# Antibody Fv designs against a Chara braunii stress-response protein

The target was a stress-response A/B barrel domain-containing protein from Chara braunii.

Target sequence: MLRHVALLEMKDGTPDSAVAGILTELESLKRTLPAEVKLVNYTFGQDAGLVPSGNAHVAVVADFEDEDGYRAYQSNAEHQAIIKNFIIPHLRKLTTSQFIIKA

Starting Fv, numbered sequentially along each chain: VH: QVQLVESGPGLVQPSQSLSITCTVSGFSLNNGGIHWVRQSPGKGLEWLGVIQFDIFKEYNAAFISRLSITKDNSKSQVFFKMNSLQPNDTAVYYCDRVDVDLNAMQYWGQGTLVTVSA VL: DVLMTQSPLSLPVSLGDQASISCRSSQTIVERGGYRFLEWYLQKPGQSPKLLIYKVSNRAYGVPDRFSGSGSGTDFTLKISRVEAEDLGVYYCFQSQHDPATFGGGTKLEIK

Co-folded model of the target and the binder:
Amino acid sequence: MLRHVALLEMKDGTPDSAVAGILTELESLKRTLPAEVKLVNYTFGQDAGLVPSGNAHVAVVADFEDEDGYRAYQSNAEHQAIIKNFIIPHLRKLTTSQFIIKA
Amino acid sequence: QVQLVESGPGLVQPSQSLSITCTVSGFSLNNGGIHWVRQSPGKGLEWLGVIQFDIFKEYNAAFISRLSITKDNSKSQVFFKMNSLQPNDTAVYYCDRVDVDLNAMQYWGQGTLVTVSA
Amino acid sequence: DVLMTQSPLSLPVSLGDQASISCRSSQTIVERGGYRFLEWYLQKPGQSPKLLIYKVSNRAYGVPDRFSGSGSGTDFTLKISRVEAEDLGVYYCFQSQHDPATFGGGTKLEIK
């Protein structure tokens, strides 16, 4: 199983409504991603505020059965539209990692 | 200080491929996007495509069958390749940096003229 | 593709005049994610295009306040309240909301 993690650091002054919009669009994507994505788990959220500073503002965690599922996710048109229209306009920095999870 | 420099072949024969290297300095390619735009007497400014944040590429549909944009973050280089050039592909080709705060093409290279012989 | 139609194609002015340049899109430019993807660029002779306005009405770095952008829907306007010699050149509008991103055909601002 392949886990993909994306950490979004938003621009200074990004309104709460923009972050909420991202999360709303990801909830919609969760329902519409096709079977070829082989999605096992898909969770995301705003930083909980447990650390005073330095954390990313939004985290996205997606688990796929295999690498082909991950590639289908990355190329998915609805996912790409969310990135373009909701994420990139407010994004200061993106950090990602992909790693294997043993069953 | 942000700078972009296009390096291209100048003259290309019909049906050949075009390769342009955009070398950047003053910012990290990991954080933001590079757009490609060309300018010709007949068609003016045409947006060709973008590569952003290692997670997003988009190509103008008119060029998607023959265009490839890639990058090497460690070399601070973006690579533009277009196949099957014809004389109407003669243009000045620009690479452009999106400013993270403006989310718009604030920084332009000087451009490189590519002439496709008739 | 979204067609960006500029008018006039050529705008002769005297220095100190007010200038107004129109850009009309074939599809509505609406707010998405808090952002309207409509921009204006100036290209002076022999130079690369230079960003003037982003998000319909925001001036880019170092752009004088005599430049203002406005509009909504399909109709957008760039105004120059008092034209200076350095403002001469070709002005382009640009949208990136609809795929592919497209430029207008340009408006040449020139001396009468």

All structures and binding effects here were computed, and none was measured in an experiment.

Design 1. With light R32→W, in CDR-L1, predicted engagement of the target persisted essentially unchanged. Tryptophan rested against target N85 as arginine had, suggesting that this contact did not require a charge. The starting design remained the incumbent.

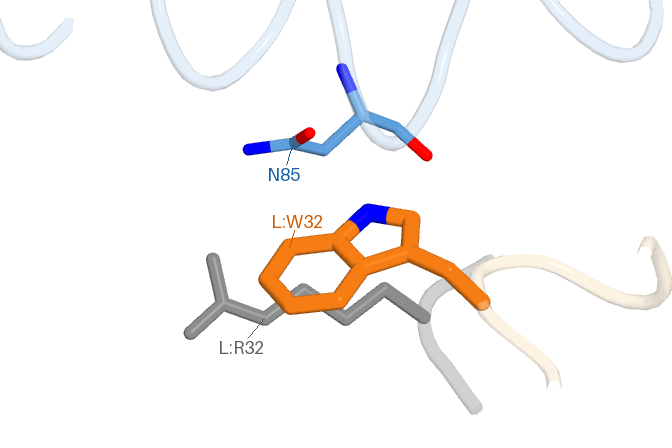
Light R32→W beside target N85, with the old side chain gray, the new one orange and target residues blue. Each close-up shows one of several predicted models, with close polar atoms joined by dashes; the text goes by what most predictions agree on, which may be fewer bonds.

Design 2. Introducing heavy F53→R and light G33→E greatly decreased predicted affinity. In the incumbent, heavy F53 of CDR-H2 lay against hydrophobic target residues I88, L91 and L94, while light G33 made a backbone hydrogen bond to target H90. The variant could not be placed reliably. A charge on that greasy patch could have been responsible, as could a side chain where glycine had none.

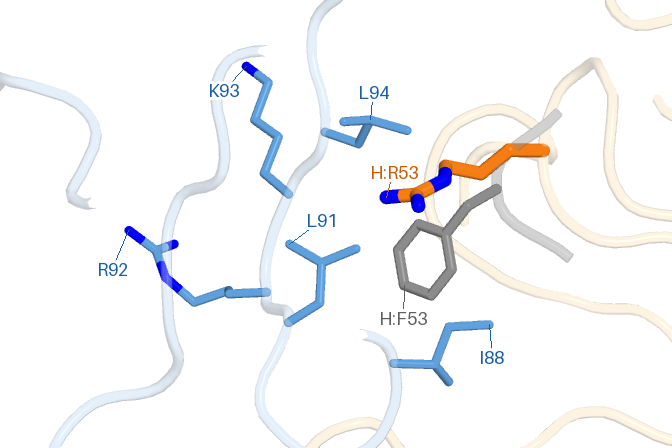
Heavy F53→R, laid onto the incumbent's pose, with target I88, L91 and L94.

Design 3. When heavy Q52→Y and F53→L entered the incumbent, modelled binding stayed about the same. Tyrosine kept glutamine's contact with target I88, whereas leucine reached only target L94. The new ring may have compensated for the lost one, but neither substitution was tested alone or kept.

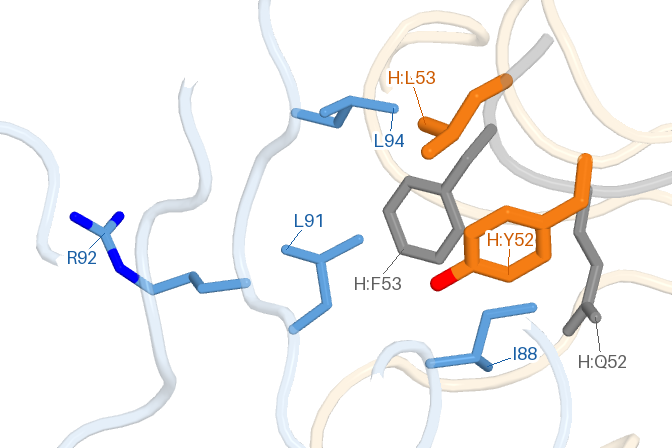
Heavy Q52→Y and F53→L with target I88, L91 and L94.

Design 4. Heavy N31→D and N103→R made the Fv a far worse binder in the prediction. Heavy N31, in CDR-H1, had grazed the target strand from R92 to L94, and heavy N103, in CDR-H3, had grazed target K11, I88 and P89. No dependable pose emerged. Arginine might have repelled K11, though the pair left the cause open.

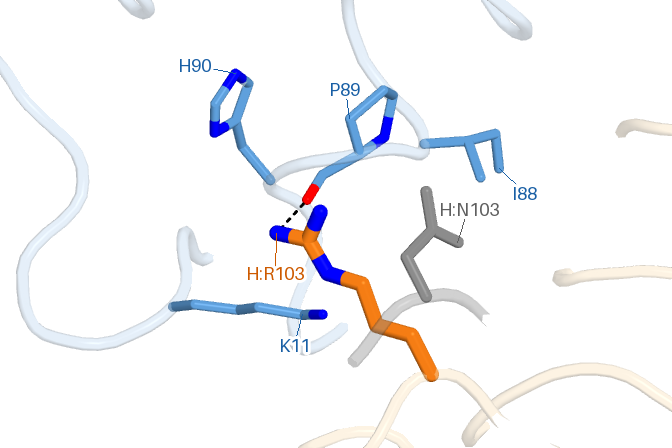
Heavy N103→R with target K11, I88, P89 and H90.

Design 5. With heavy N103→A and light R32→Y, predicted engagement waned, and the binding pose became uncertain. Alanine removed an amide near target K11, and tyrosine replaced the arginine against target N85. Since light position 32 had already tolerated a ring, the lost amide seemed the likelier cause, without proof.

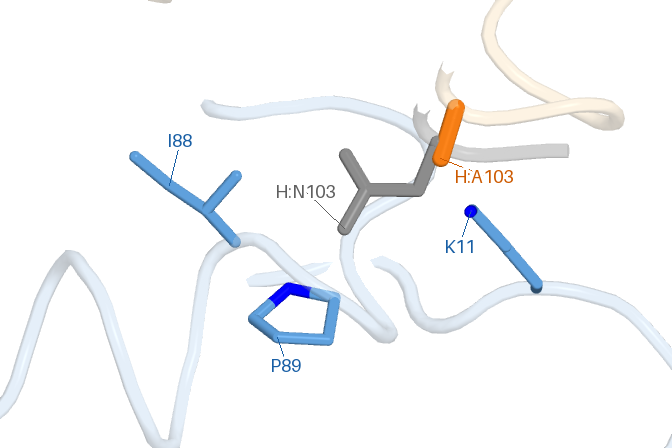
Heavy N103→A with target K11, I88 and P89.

Design 6. Introducing heavy D101→Q into CDR-H3 left expected affinity about where it was. Aspartate had only brushed target K11, while glutamine packed against it and added a backbone hydrogen bond. These extra contacts brought no evident benefit, and the incumbent stayed.

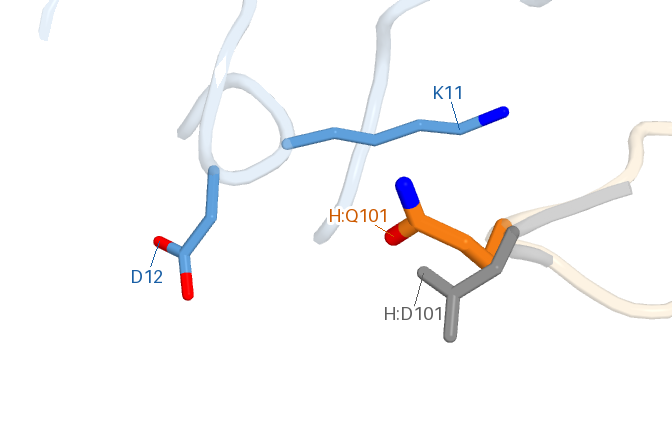
Heavy D101→Q with target K11 and D12.

Design 7. When heavy F53→V and light F37→L were combined, modelled binding was greatly weakened. One ring had covered target I88, L91 and L94, and the other, in CDR-L1, had met target P89. The model found no convincing arrangement for the variant. The smaller side chains plausibly left too little hydrophobic surface covered.

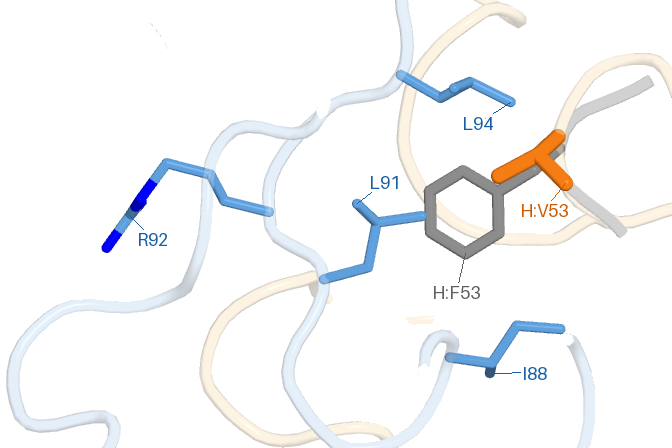
Heavy F53→V with target I88, L91 and L94.

Design 8. Heavy D101→Y made no real difference to predicted binding, and was not kept. Tyrosine leaned on target K11, which aspartate had scarcely reached. As with glutamine, closer contact with this lysine did not suffice.

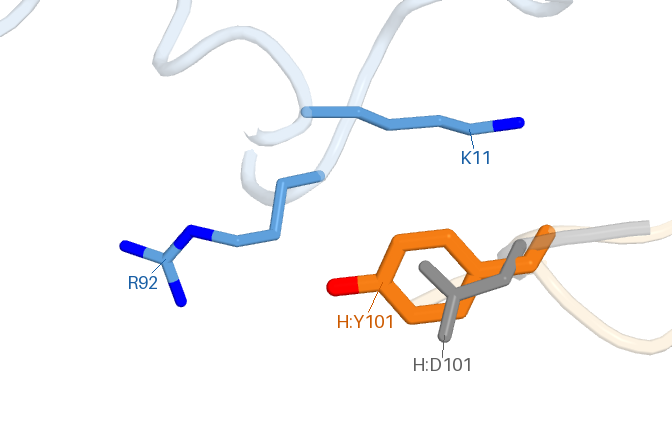
Heavy D101→Y with target K11 and R92.

Design 9. With light D99→N, in CDR-L3, predicted engagement intensified greatly. Aspartate had formed a salt bridge with target K84, yet asparagine held no lasting contact. Instead, backbone hydrogen bonds appeared from light Q97 to K84 and from heavy D101 to target K11. Heavy E58 already paired with K84, so removing a second acid may have let the loops settle more favorably. This became the incumbent.

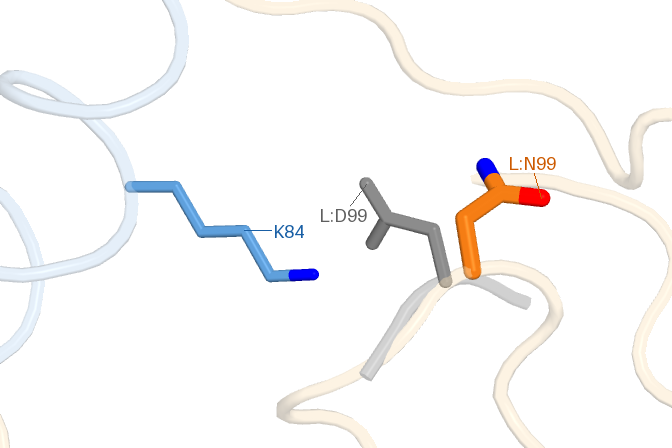
Light D99→N beside target K84.

Design 10. Introducing heavy N31→D and light N99→T increased predicted affinity. Threonine gave light position 99 a hydrogen bond to target K84 without restoring the charge, while heavy D31 eased away from target K93. Heavy N103 gained a hydrogen bond to target K11, and light R32 packed against K84 and bonded to its backbone. Heavy D101 lost its bond to K11, and heavy N103 and light Y35 left target P89. The richer network around K84 may have outweighed those losses. Both substitutions were carried forward, their separate shares unknown.

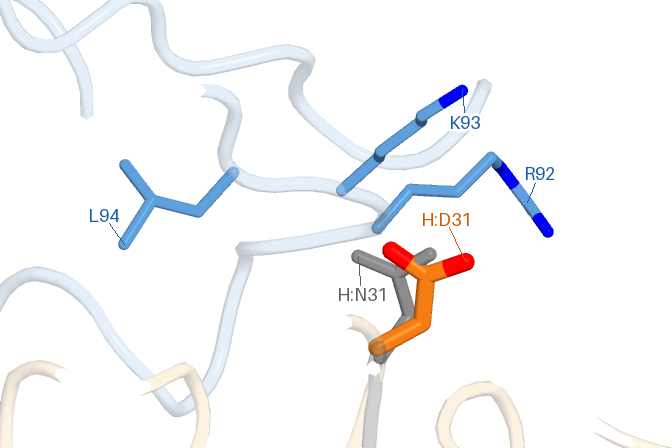
Heavy N31→D with target R92, K93 and L94.

Design 11. When heavy I55→V and light R32→K entered the new incumbent, modelled binding was much weakened. Valine, in CDR-H2, kept target L94 but lost isoleucine's contact with target I83 and the backbone bond to target Q80. Lysine lay against target N85 and F86, giving up arginine's hold on target K84, and light G33 lost its backbone bond with N85. Despite some new contacts, two conservative substitutions had apparently loosened the grip on the target helix.

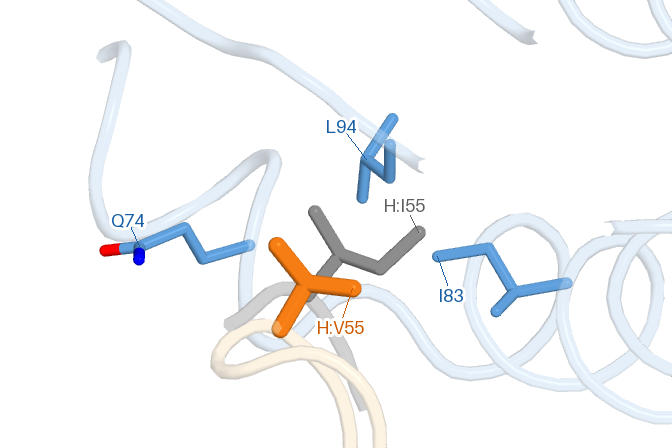
Heavy I55→V with target Q74, I83 and L94.

Design 12. Heavy F53→P alone made the Fv bind far worse in the model. Phenylalanine had spanned target I88, L91, R92 and L94, but proline merely skimmed L94, and heavy I55 lost its bond to target Q80. Proline probably both uncovered the patch and distorted CDR-H2.

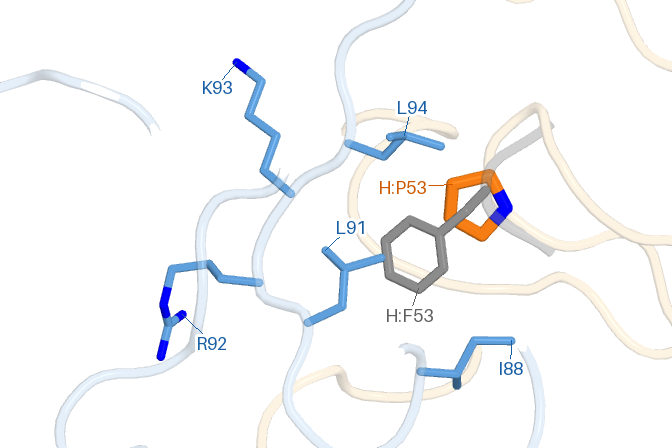
Heavy F53→P with target I88, L91, R92 and L94.

Design 13. With heavy D31→E and D54→W, predicted engagement waned sharply. Glutamate only brushed target R92 and K93, and tryptophan traded aspartate's faint contact with target Q74 for equally faint ones with target L94 and T96. Heavy I55 lost its bond to target Q80, and the hold of heavy E58 and light R32 on target K84 loosened, although contacts formed at target P89. The bulky ring may have displaced CDR-H2, but it was not tested separately.

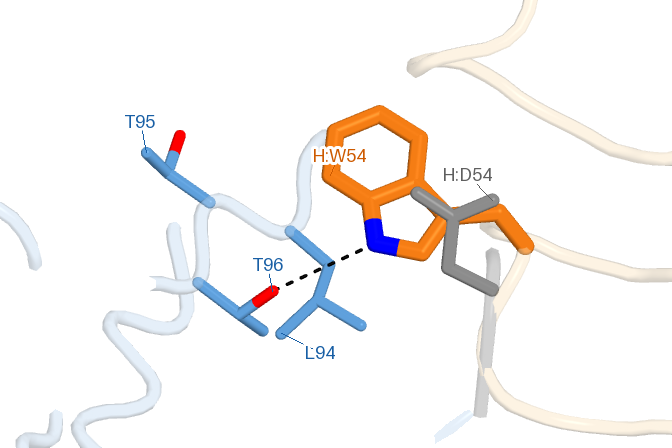
Heavy D54→W with target L94, T95 and T96.

Design 14. Introducing heavy D31→E and light F37→L greatly decreased expected affinity. Glutamate settled closer against target K93, but leucine lost the ring's contact with target P89. Heavy F56 also left target Q80, and light R32 left target K84. Aromatic rings stack well on proline, which might explain the loss, though each substitution had now fared badly twice, always with a partner.

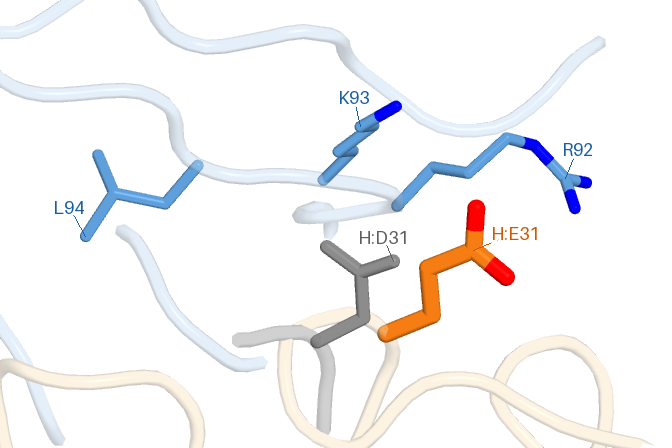
Heavy D31→E with target R92, K93 and L94.

Design 15. When heavy D101→E and light Q97→N were introduced, predicted binding improved. Glutamate kept the salt bridge that aspartate by then made with target R92, and asparagine, like glutamine, hardly reached target K84. The contacts did not explain the gain. Both substitutions joined the incumbent.

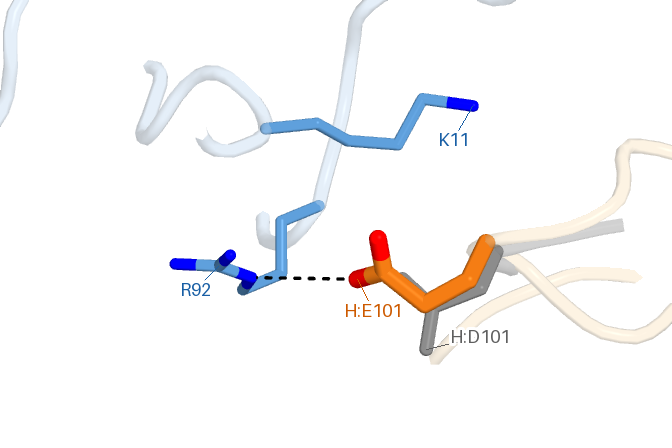
Heavy D101→E with target K11 and R92.

Design 16. Light K55→Y, in CDR-L2, made the Fv a worse binder in the prediction. Lysine had sat near the like charge of target K11, and tyrosine removed that pairing while just grazing target P89. However, heavy N103 lost its hydrogen bond to K11, which may have cost more than any relieved repulsion returned.

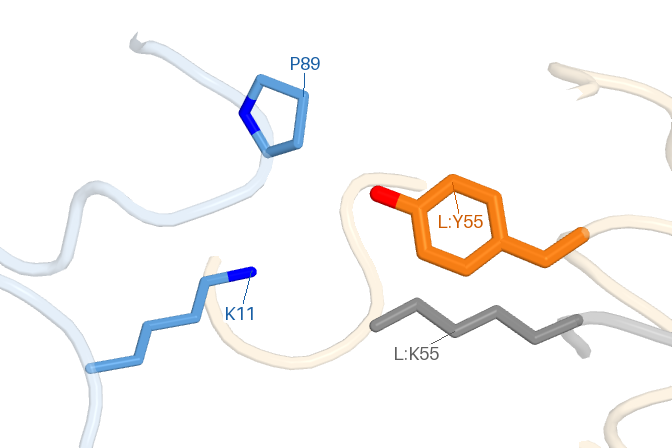
Light K55→Y with target K11 and P89.

Design 17. With light G33→H, predicted engagement waned steeply. Glycine had made backbone hydrogen bonds with target N85 and H90. Histidine packed against target N85 and F86 and bonded to the backbone of N85, but the original bonds were gone. Light R32 also lost its backbone partner at target K84 and sat near that residue's positive charge. The loop seemed to need glycine's small size to approach closely.

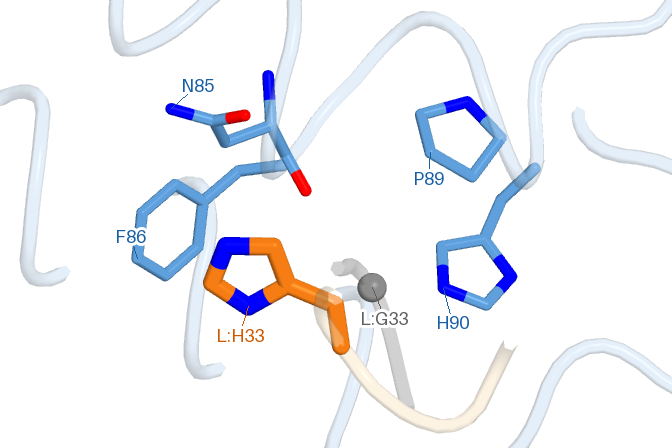
Light G33→H with target N85, F86, P89 and H90.

The best overall was design 15, carrying heavy N31→D and D101→E with light Q97→N and D99→T. It had a confidently modelled interface and was predicted to bind far better than the starting Fv.

Final sequence: VH: QVQLVESGPGLVQPSQSLSITCTVSGFSLNDGGIHWVRQSPGKGLEWLGVIQFDIFKEYNAAFISRLSITKDNSKSQVFFKMNSLQPNDTAVYYCDRVDVELNAMQYWGQGTLVTVSA VL: DVLMTQSPLSLPVSLGDQASISCRSSQTIVERGGYRFLEWYLQKPGQSPKLLIYKVSNRAYGVPDRFSGSGSGTDFTLKISRVEAEDLGVYYCFQSNHTPATFGGGTKLEIK

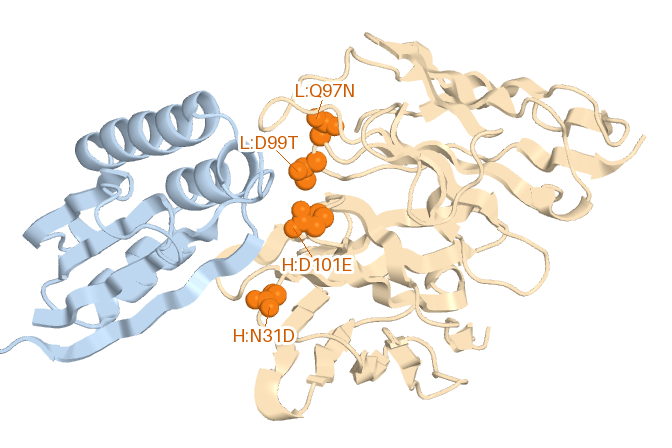
The final complex, with the target pale blue, the binder pale orange and the side chains that differ from the start as orange spheres.

What did this target want? The predictions favored large hydrophobic side chains at heavy F53, I55 and F56, covering target I83, I88, L91 and L94, with light F37 on target P89. Around target K84, they favored one acid, heavy E58, supported by light R32 and a neutral polar residue at light position 99. The best design also paired an acid at heavy position 101 with target R92, bonded heavy V100 and N103 to target K11, and kept glycine at light position 33.

The predictions argued against proline at heavy position 53, histidine at light 33, tyrosine at light 55 and aspartate at light 99. Paired substitutions raised more tentative cautions about arginine or valine at heavy 53, glutamate at heavy 31, bulk at heavy 54, replacing heavy N103, and shrinking heavy I55 or light F37.